# Mutations in a nanobody designed against an Acuticoccus putative quinol monooxygenase

The binder covered a highly charged surface of its target, a putative quinol monooxygenase from Acuticoccus, where a helical stretch runs beside a strand. The binder was a 124-residue nanobody. All structures and binding effects described here were computed, and none was measured in a laboratory.

Target sequence: MPKVAILPIFELRPGCRPDFVARVKRQRDDTLREEPGCLRFDVLEPDIASDRVVLYEVYETQDDLDRHRETAHYASFREDTDPLVQSVDRSVFTVLD

Starting nanobody: QVQLVESGGGLVQAGGSLRLSCAASRRNISRYDMAWFRQAPGKEREFVAKIKSDGGSTTYGDSVKGRFTISRDKGKNTVYLQMDSLKPEDTAVYYCAAVPFNYTITGADFFDYWGQGTQVTVSS

The two are predicted to dock like this:
């Protein structure tokens, strides 16, 4: 089974970037620590000042991504951060060899 | 991956009724908040109804309150949208959506899984 990647692009509500970044770094750490199926989790910021944050996540399988979304730590992350988000672009990609 | 397949769309006259179904597979929807959204041509996707994973509490968009009812059958892993007193304004592609756990936010961006949609056309 090929690896899967996601590249969520968050447009944050004004002034919410510091709180969102702090919280998502904790989500990154929880995911990498608790989920062997999470192979990569980067928190990215644009070169210029903006309310945008991008994540780059890679999972061993689609089933690993589905399990990630069902974890308690992911639910807690969503509860804390969804109110900070103006919009988000979500897509799933297959990693090519 | 949760797979969602909508059915039950079609052409109906104003004042009529339709029942949409959303059959889920590969995951049990009992742990998922399930929702219906709709999109008319040239418009953004609009929230229609949501049923929460715990307790089954429901939320409705203002334009459909009192006319539409969301329900689920956990044994059949299926969510329904009963649409009564249909109006031409209800014409749209209707999408089933799902997200794990019991979230309060209803914007389309916050749902993780989507069906391909079913067309509902209400003629005057």
């Amino acid at each position: 089974m090929p690896k899967v990647a996601i590249l969520p692009i968050f447009e944050l509500r004004p002034g919410c970037r510091p709180d969102f970044v702090a919280r998502v770094k904790r989500q990154r750490d929880d995911t990498l620590r608790e989920e062997p199926g999470c192979l990569r989790f980067d928190v990215l910021e644009p070169d210029i000042a903006s309310d945008r944050v991008v994540l780059y996540e890679v999972y061993e399988t689609q089933d690993d991504l589905d399990r990630h979304r069902e974890t308690a730590h992911y639910a807690s992350f969503r509860e804390d951060t969804d109110p900070l988000v103006q919009s988000v672009d979500r897509s799933v990609f297959t990693v090519l060899d | 991956q949760v797979q969602l397949v909508e059915s039950g769309g079609g052409l109906v006259q104003a004042g009529g009724s339709l029942r949409l179904s959303c059959a889920a597979s590969r995951r049990n929807i009992s742990r998922y908040d399930m929702a219906w959204f709709r999109q008319a041509p040239g418009k953004e996707r609009e929230f229609v109804a949501k049923i929460k994973s715990d307790g089954g509490s429901t939320t409705y968009g203002d334009s459909v309150k009192g006319r539409f009812t969301i329900s689920r059958d956990k044994g059949k892993n299926t969510v329904y949208l009963q649409m009564d007193s249909l109006k031409p304004e209800d014409t749209a592609v209707y999408y089933c959506a799902a997200v794990p756990f019991n979230y309060t936010i209803t914007g389309a961006d916050f749902f993780d899984y989507w069906g391909q949609g079913t067309q509902v056309t209400v003629s005057s």

Residues are numbered sequentially along each chain, without an antibody numbering scheme. In the starting model, binder R27, R31 and Y32, in the CDR1 loop, converged on target E70, while framework residue Q1 met target Q62 and D66. The CDR3 loop supplied the remaining contacts, from target D66 along the helical stretch to V88 and R90 on the strand. Each mutant was made from the incumbent, the best design up to that point, and compared with it.

## 1. R31N/Y32I/Y103T

There was reason to expect that R31N/Y32I/Y103T made binding weaker. Binder R31 had formed a salt bridge with target E70, Y32 had hydrogen-bonded to the same glutamate, and Y103 in CDR3 had rested against target A75 and R78. The mutant lacked one charge and two aromatic rings, and could not be placed reliably on the target. The loss could not be assigned to any one mutation, and the starting design was kept.

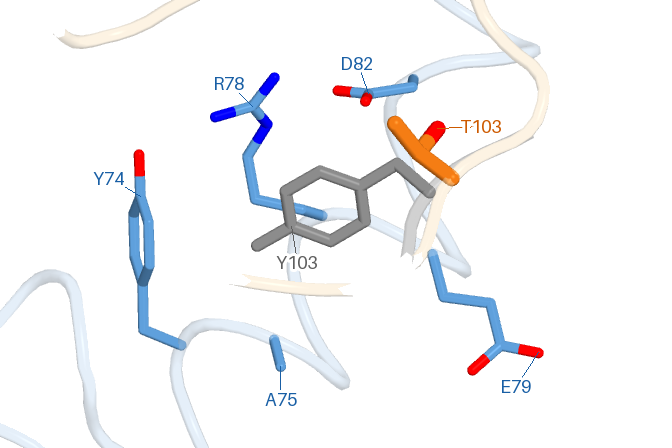
Y103T near target A75, R78 and D82, with the old side chain in gray, the new one in orange and target residues in blue. Here and below, any dashes link polar atoms that lie close in one sampled model; only those that persist from model to model count as bonds in the text.

## 2. I105F/D112E

Introduced into CDR3, I105F/D112E gave an improved predicted affinity. Binder I105 had only grazed target D82, whereas F105 lay against D82 and P83. E112 kept the aspartate's salt bridges to target R78 and R90, adding a third to R69 and a hydrogen bond to Y74. Elsewhere, binder R31 lost its salt bridge to target E70. The broader ring and the longer acid each plausibly helped, although their effects were not separated. This mutant became the incumbent.

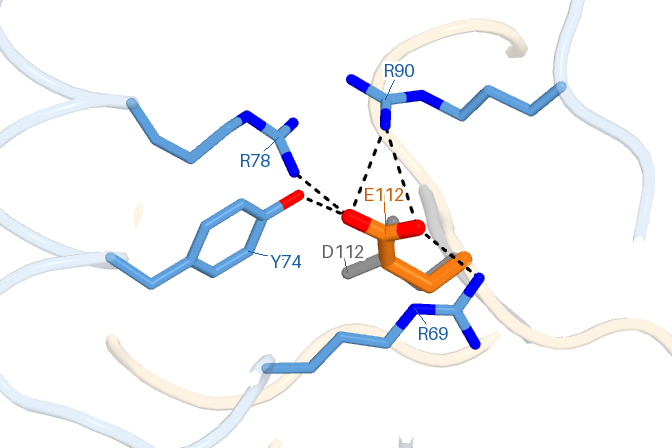
D112E among target R69, Y74, R78 and R90.

## 3. R31K

In the presence of R31K, modelled binding appeared essentially unaffected. Neither arginine nor lysine at this CDR1 position made a persistent contact with the target, so exchanging one positive side chain for another probably had little to disturb. The incumbent was retained.

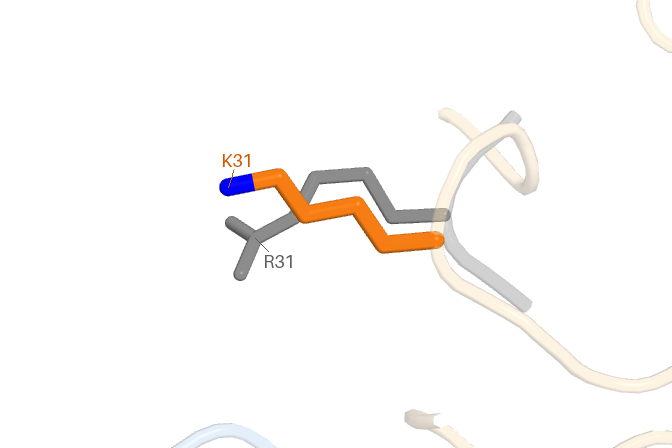
R31K, with no target residue near enough to be drawn.

## 4. Y113E

Predicted binding after Y113E was far worse than that of the incumbent. Binder Y113, at the end of CDR3, had both leaned on and hydrogen-bonded to target D66 and R69. Glutamate might in principle pair with R69, but it removed the ring and brought a negative charge toward D66. No dependable binding arrangement emerged, and the mutant was discarded.

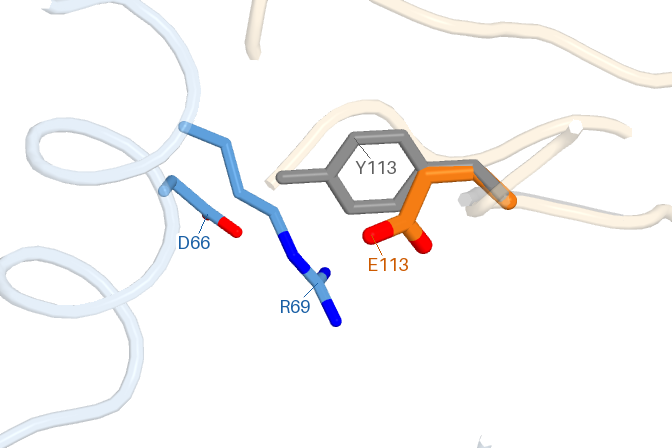
Y113E overlaid on the earlier design's pose, beside target D66 and R69.

## 5. Y32I

There was reason to expect that Y32I on its own made binding much weaker. Binder Y32 had lain against target E70 and donated a hydrogen bond to it; with isoleucine, the position of the nanobody became uncertain. The mutation removed the flat ring and the hydroxyl together, so this comparison did not show which mattered. The tyrosine was kept.

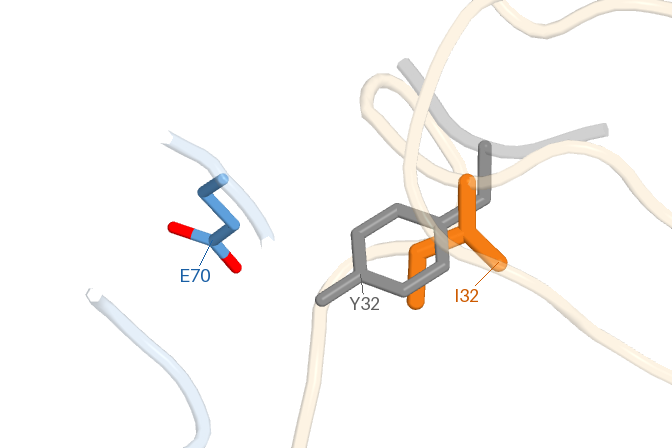
Y32I next to target E70.

## 6. Y113W

Introduced into the binder, Y113W severely compromised the predicted affinity. Tryptophan preserved an aromatic surface, but it is bulkier than tyrosine and lacks the hydroxyl suited to hydrogen bonding with target D66 and R69. The complex could not be modelled with confidence, suggesting that aromatic character alone was insufficient here. The incumbent stood.

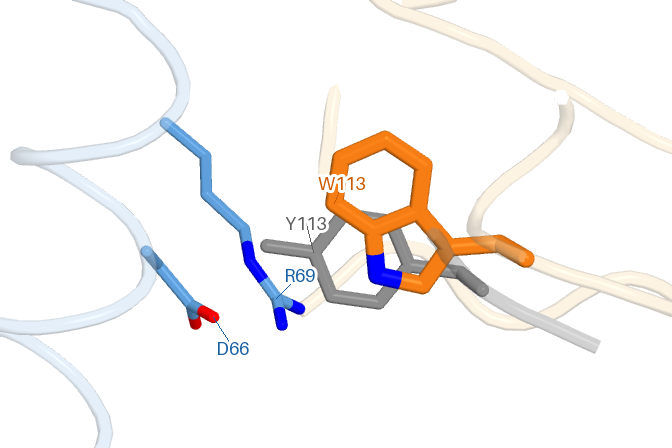
Y113W beside target D66 and R69.

## 7. P100L/F101S/Y113F

In the presence of P100L/F101S/Y113F, computed binding appeared greatly diminished. In CDR3, P100 had contacted target R69 and E70, and F101 had covered E70, T71 and A75. The mutant gave up the proline's backbone constraint, the ring at 101 and the hydroxyl at 113, and no convincing complex was obtained. Any of these changes could have been responsible, and none was carried forward.

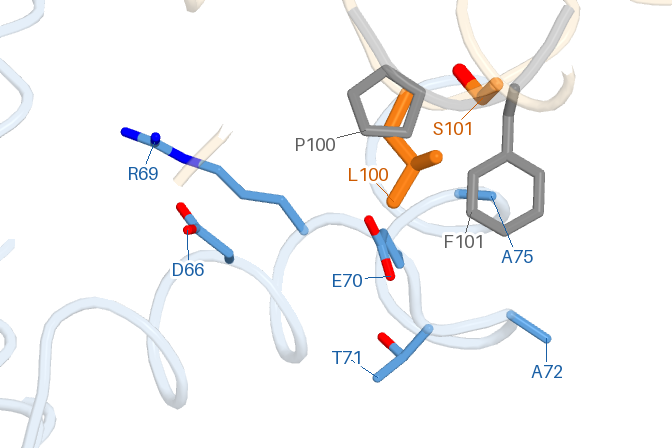
P100L and F101S overlaid on the earlier design's pose, near target R69, E70, T71 and A75.

## 8. Y113D

Modelled binding after Y113D was much poorer than that of the incumbent, again with no well-defined placement on the target. Like glutamate, aspartate offered a negative charge in place of the ring that had spanned target D66 and R69. Shortening the acid evidently did not help, and Y113 was retained.

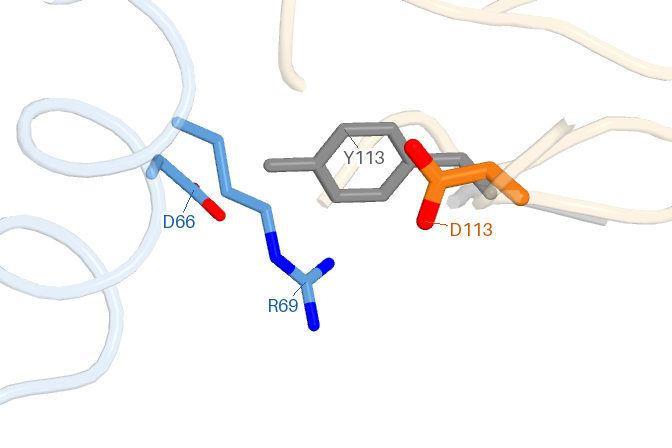
Y113D beside target D66 and R69.

## 9. D33A

There was reason to expect that D33A made binding much stronger. Neither side chain at this CDR1 position engaged the target consistently, so direct contacts did not explain the gain. CDR3 did shift: binder F101 gained contacts with target Y74 and R78, and Y103 formed a hydrogen bond to D82, while P100 and F101 left target E70. Removing the charge may have let the loop settle more favorably. This mutant became the incumbent.

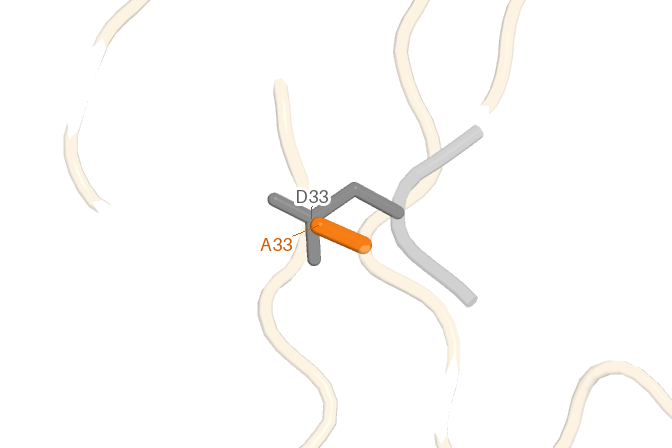
D33A, with no target residue close enough to be shown.

## 10. Y113K

Introduced into the new incumbent, Y113K sharply lowered the predicted affinity. The tyrosine had hydrogen-bonded to target R69, whereas lysine found no lasting partner. Binder R27 also lost its salt bridge to target D66, and binder D109 its hydrogen bond to the V88 backbone. With acidic, basic and larger aromatic replacements all faring badly, the site seemed to need tyrosine's particular shape and hydroxyl. The mutation was dropped.

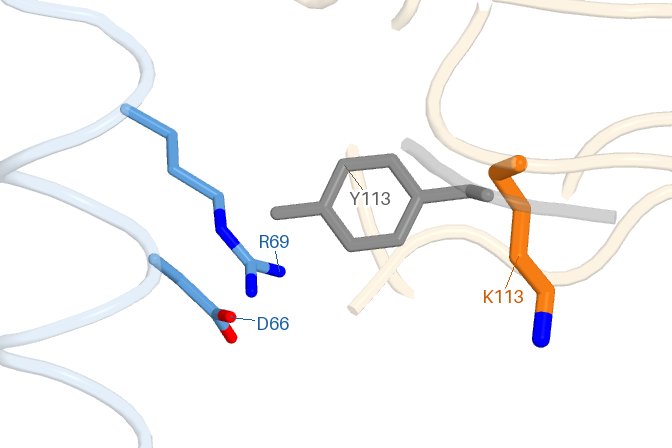
Y113K near target D66 and R69.

## 11. F101Y

In the presence of F101Y, predicted binding appeared strongly diminished. Binder F101 had nestled against target Y74, A75 and R78. Tyrosine kept the latter two contacts but exchanged Y74 for E79, and binder R27 lost its salt bridge to target D66. The added hydroxyl may have pushed the ring out of a close-fitting, largely nonpolar site. Phenylalanine was kept.

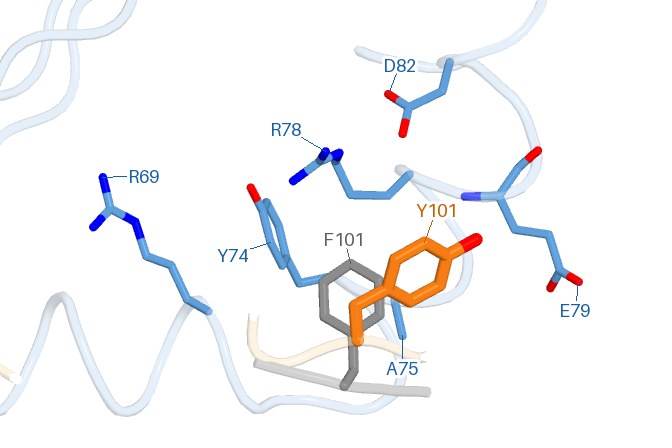
F101Y near target Y74, A75, R78 and E79.

## 12. P100W

Computed binding after P100W fell far below that of the incumbent. Tryptophan touched target E70 as well as R69, which proline already contacted, but binder T104 lost its hydrogen bonds to target E79 and R27 its salt bridge to D66. A bulky residue without proline's rigidity may have distorted CDR3 by more than the extra contact could repay. The incumbent was unchanged.

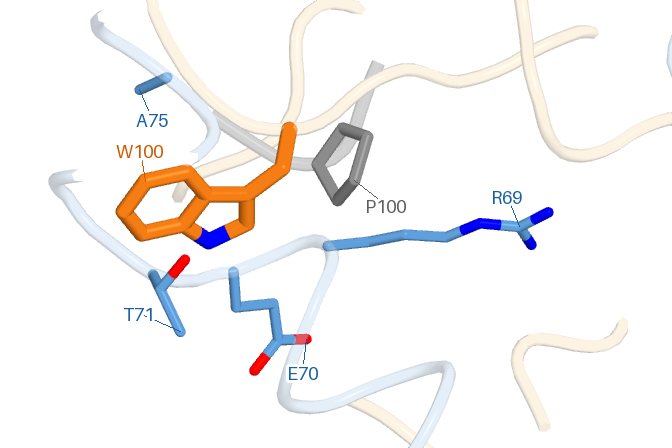
P100W near target R69, E70, T71 and A75.

## 13. Y32F

There was reason to expect that Y32F made binding neither stronger nor weaker. Phenylalanine lost the hydrogen bond to target E70 but still lay against that residue, and binder D109 gained a backbone hydrogen bond to target R90. Set beside the large loss with isoleucine, this suggested that the ring mattered more than the hydroxyl. The incumbent kept Y32.

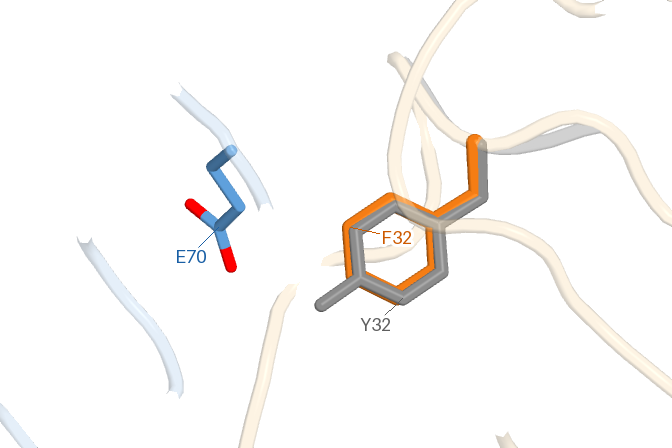
Y32F next to target E70.

## 14. R27K/F101L/E112I

Introduced together, R27K/F101L/E112I gave a much lower predicted affinity. Binder R27 had formed salt bridges with target D63, D66 and E70, of which lysine kept only the last. L101 touched the same target residues as phenylalanine. I112 stayed against target R69 and Y74 but lost all three salt bridges and the hydrogen bond. The depleted charge pairing was a likely cause, although no mutation was isolated, and all three were discarded.

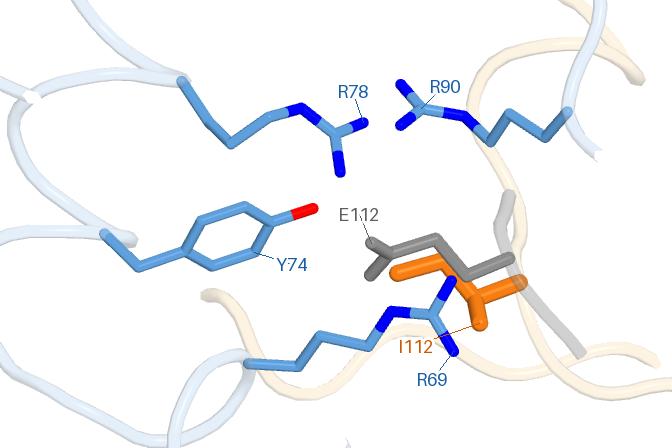
E112I among target R69, Y74, R78 and R90.

## 15. E112D

In the presence of E112D, modelled binding appeared diminished. Binder E112 had paired with target R69, R78 and R90 and hydrogen-bonded to Y74; aspartate held only R69. Because the charge was unchanged, this reversal of an earlier mutation suggested that glutamate's extra methylene was needed to reach the whole arginine cluster. E112 was retained.

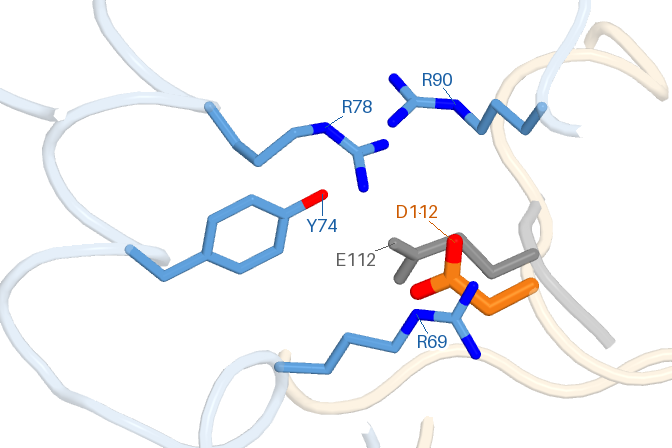
E112D among target R69, Y74, R78 and R90.

## 16. K52S/N102D

Predicted binding after K52S/N102D was worse than that of the incumbent. Position 52, in CDR2, made no sustained target contact with either side chain, and position 102, in CDR3, only brushed target E79 before and after. Binder Y113 lost its hydrogen bond to target R69. Repulsion between D102 and E79 was possible, but the contacts did not establish a cause. The pair was not adopted.

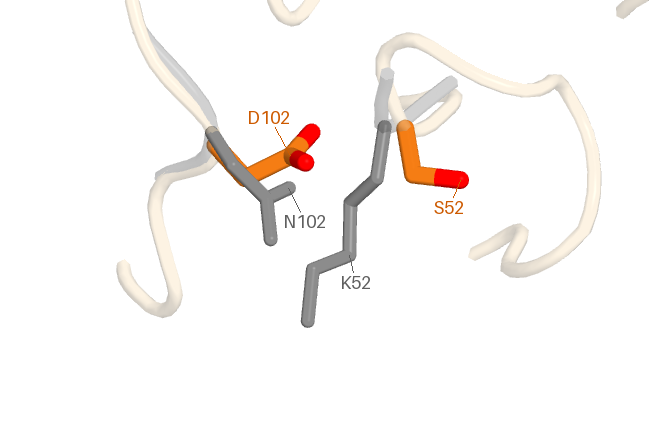
K52S and N102D, with no target residue near enough to be drawn.

## 17. Y32L/D109Q/F110L

There was reason to expect that Y32L/D109Q/F110L made binding far weaker. Binder D109 had touched target S87 and hydrogen-bonded to the V88 backbone, while F110 had covered target D82, V85 and V88. The mutant altered both of these CDR3 residues and removed the ring facing target E70, and it yielded no reliable complex. The result fitted a need for an aromatic residue at 32, but the three effects could not be separated. The incumbent stood.

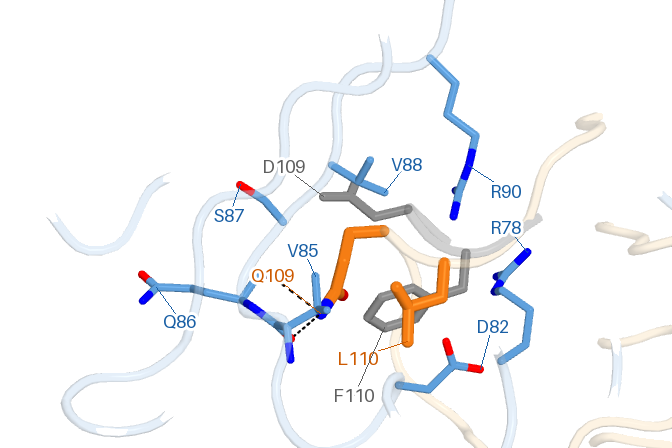
D109Q and F110L near target D82, V85, S87, V88 and R90.

## 18. R31K/K52S/Y103L

Introduced into the binder, R31K/K52S/Y103L improved the predicted affinity. Positions 31 and 52 remained out of regular contact with the target. L103 only skimmed target R78 and D82, giving up the tyrosine's hydrogen bond to D82. Elsewhere, binder Q1, P100 and D109 regained contacts with target Q62, E70 and V88, respectively, while the T104 hydrogen bonds to E79 and the R27 salt bridge to D66 disappeared. These exchanges did not clearly explain the gain, and no single mutation could be credited. This mutant became the incumbent.

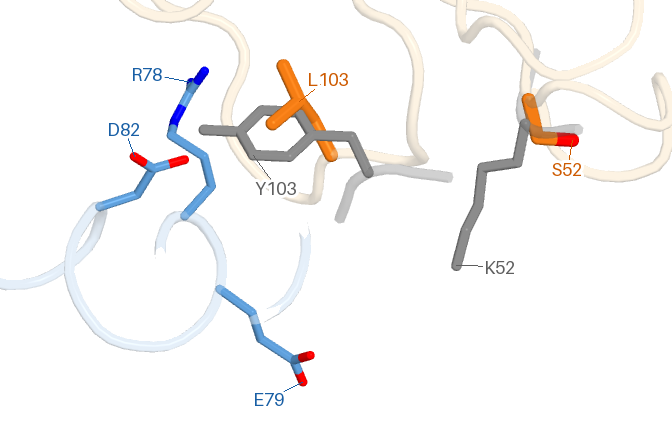
Y103L and K52S, with target R78, E79 and D82.

## 19. F110Y/F111D/E112S

In the presence of F110Y/F111D/E112S, computed binding appeared greatly diminished, and the nanobody had no well-supported position on the target. Binder F110 had rested on target D82, and F111 had made only marginal contact with R90. Serine at 112 lacked the charge and reach to bridge target R69, R78 and R90. That loss was a plausible cause, though making the two neighboring phenylalanines more polar may also have unsettled CDR3. The mutant was discarded.

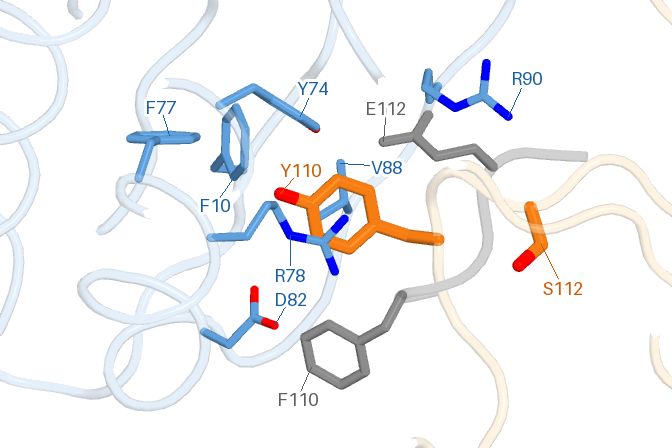
F110Y and E112S near target Y74, R78, D82, V88 and R90.

## Final design

The best design was mutant 18, which differed from the start by R31K/D33A/K52S/Y103L/I105F/D112E. It was predicted to bind far better than the starting nanobody, and its interface was modelled with confidence.

Final nanobody: QVQLVESGGGLVQAGGSLRLSCAASRRNISKYAMAWFRQAPGKEREFVAKISSDGGSTTYGDSVKGRFTISRDKGKNTVYLQMDSLKPEDTAVYYCAAVPFNLTFTGADFFEYWGQGTQVTVSS

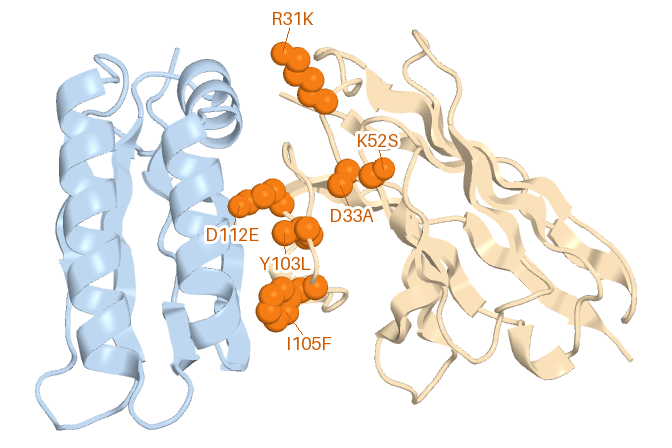
The final complex, with the target in pale blue, the binder in pale orange and the side chains that differ from the start as orange spheres.

## What the target wants from a binder

The predictions favored a long acidic side chain at binder position 112, where glutamate reached target R69, R78, R90 and Y74 and aspartate fell short. They also favored tyrosine at 113 against target D66 and R69, phenylalanine at 101 against Y74, A75 and R78, proline at 100 beside R69 and E70, and either tyrosine or phenylalanine at 32 against E70. Away from the direct contacts, alanine was strongly preferred to aspartate at 33.

Binder R27 facing the acidic target residues D63 and E70, F105 against D82 and P83, D109 along the strand at V88 and R90, and F110 beside R78 and D82 completed the core of the modelled interface. These positions were changed only in combinations, so their individual requirements remained less certain.

The predictions argued against charged residues or tryptophan at 113, isoleucine at 32, a hydroxyl on the ring at 101, tryptophan at 100, and shortening or neutralizing the acid at 112. Overall, they favored precisely sized rings and well-placed charges over added bulk.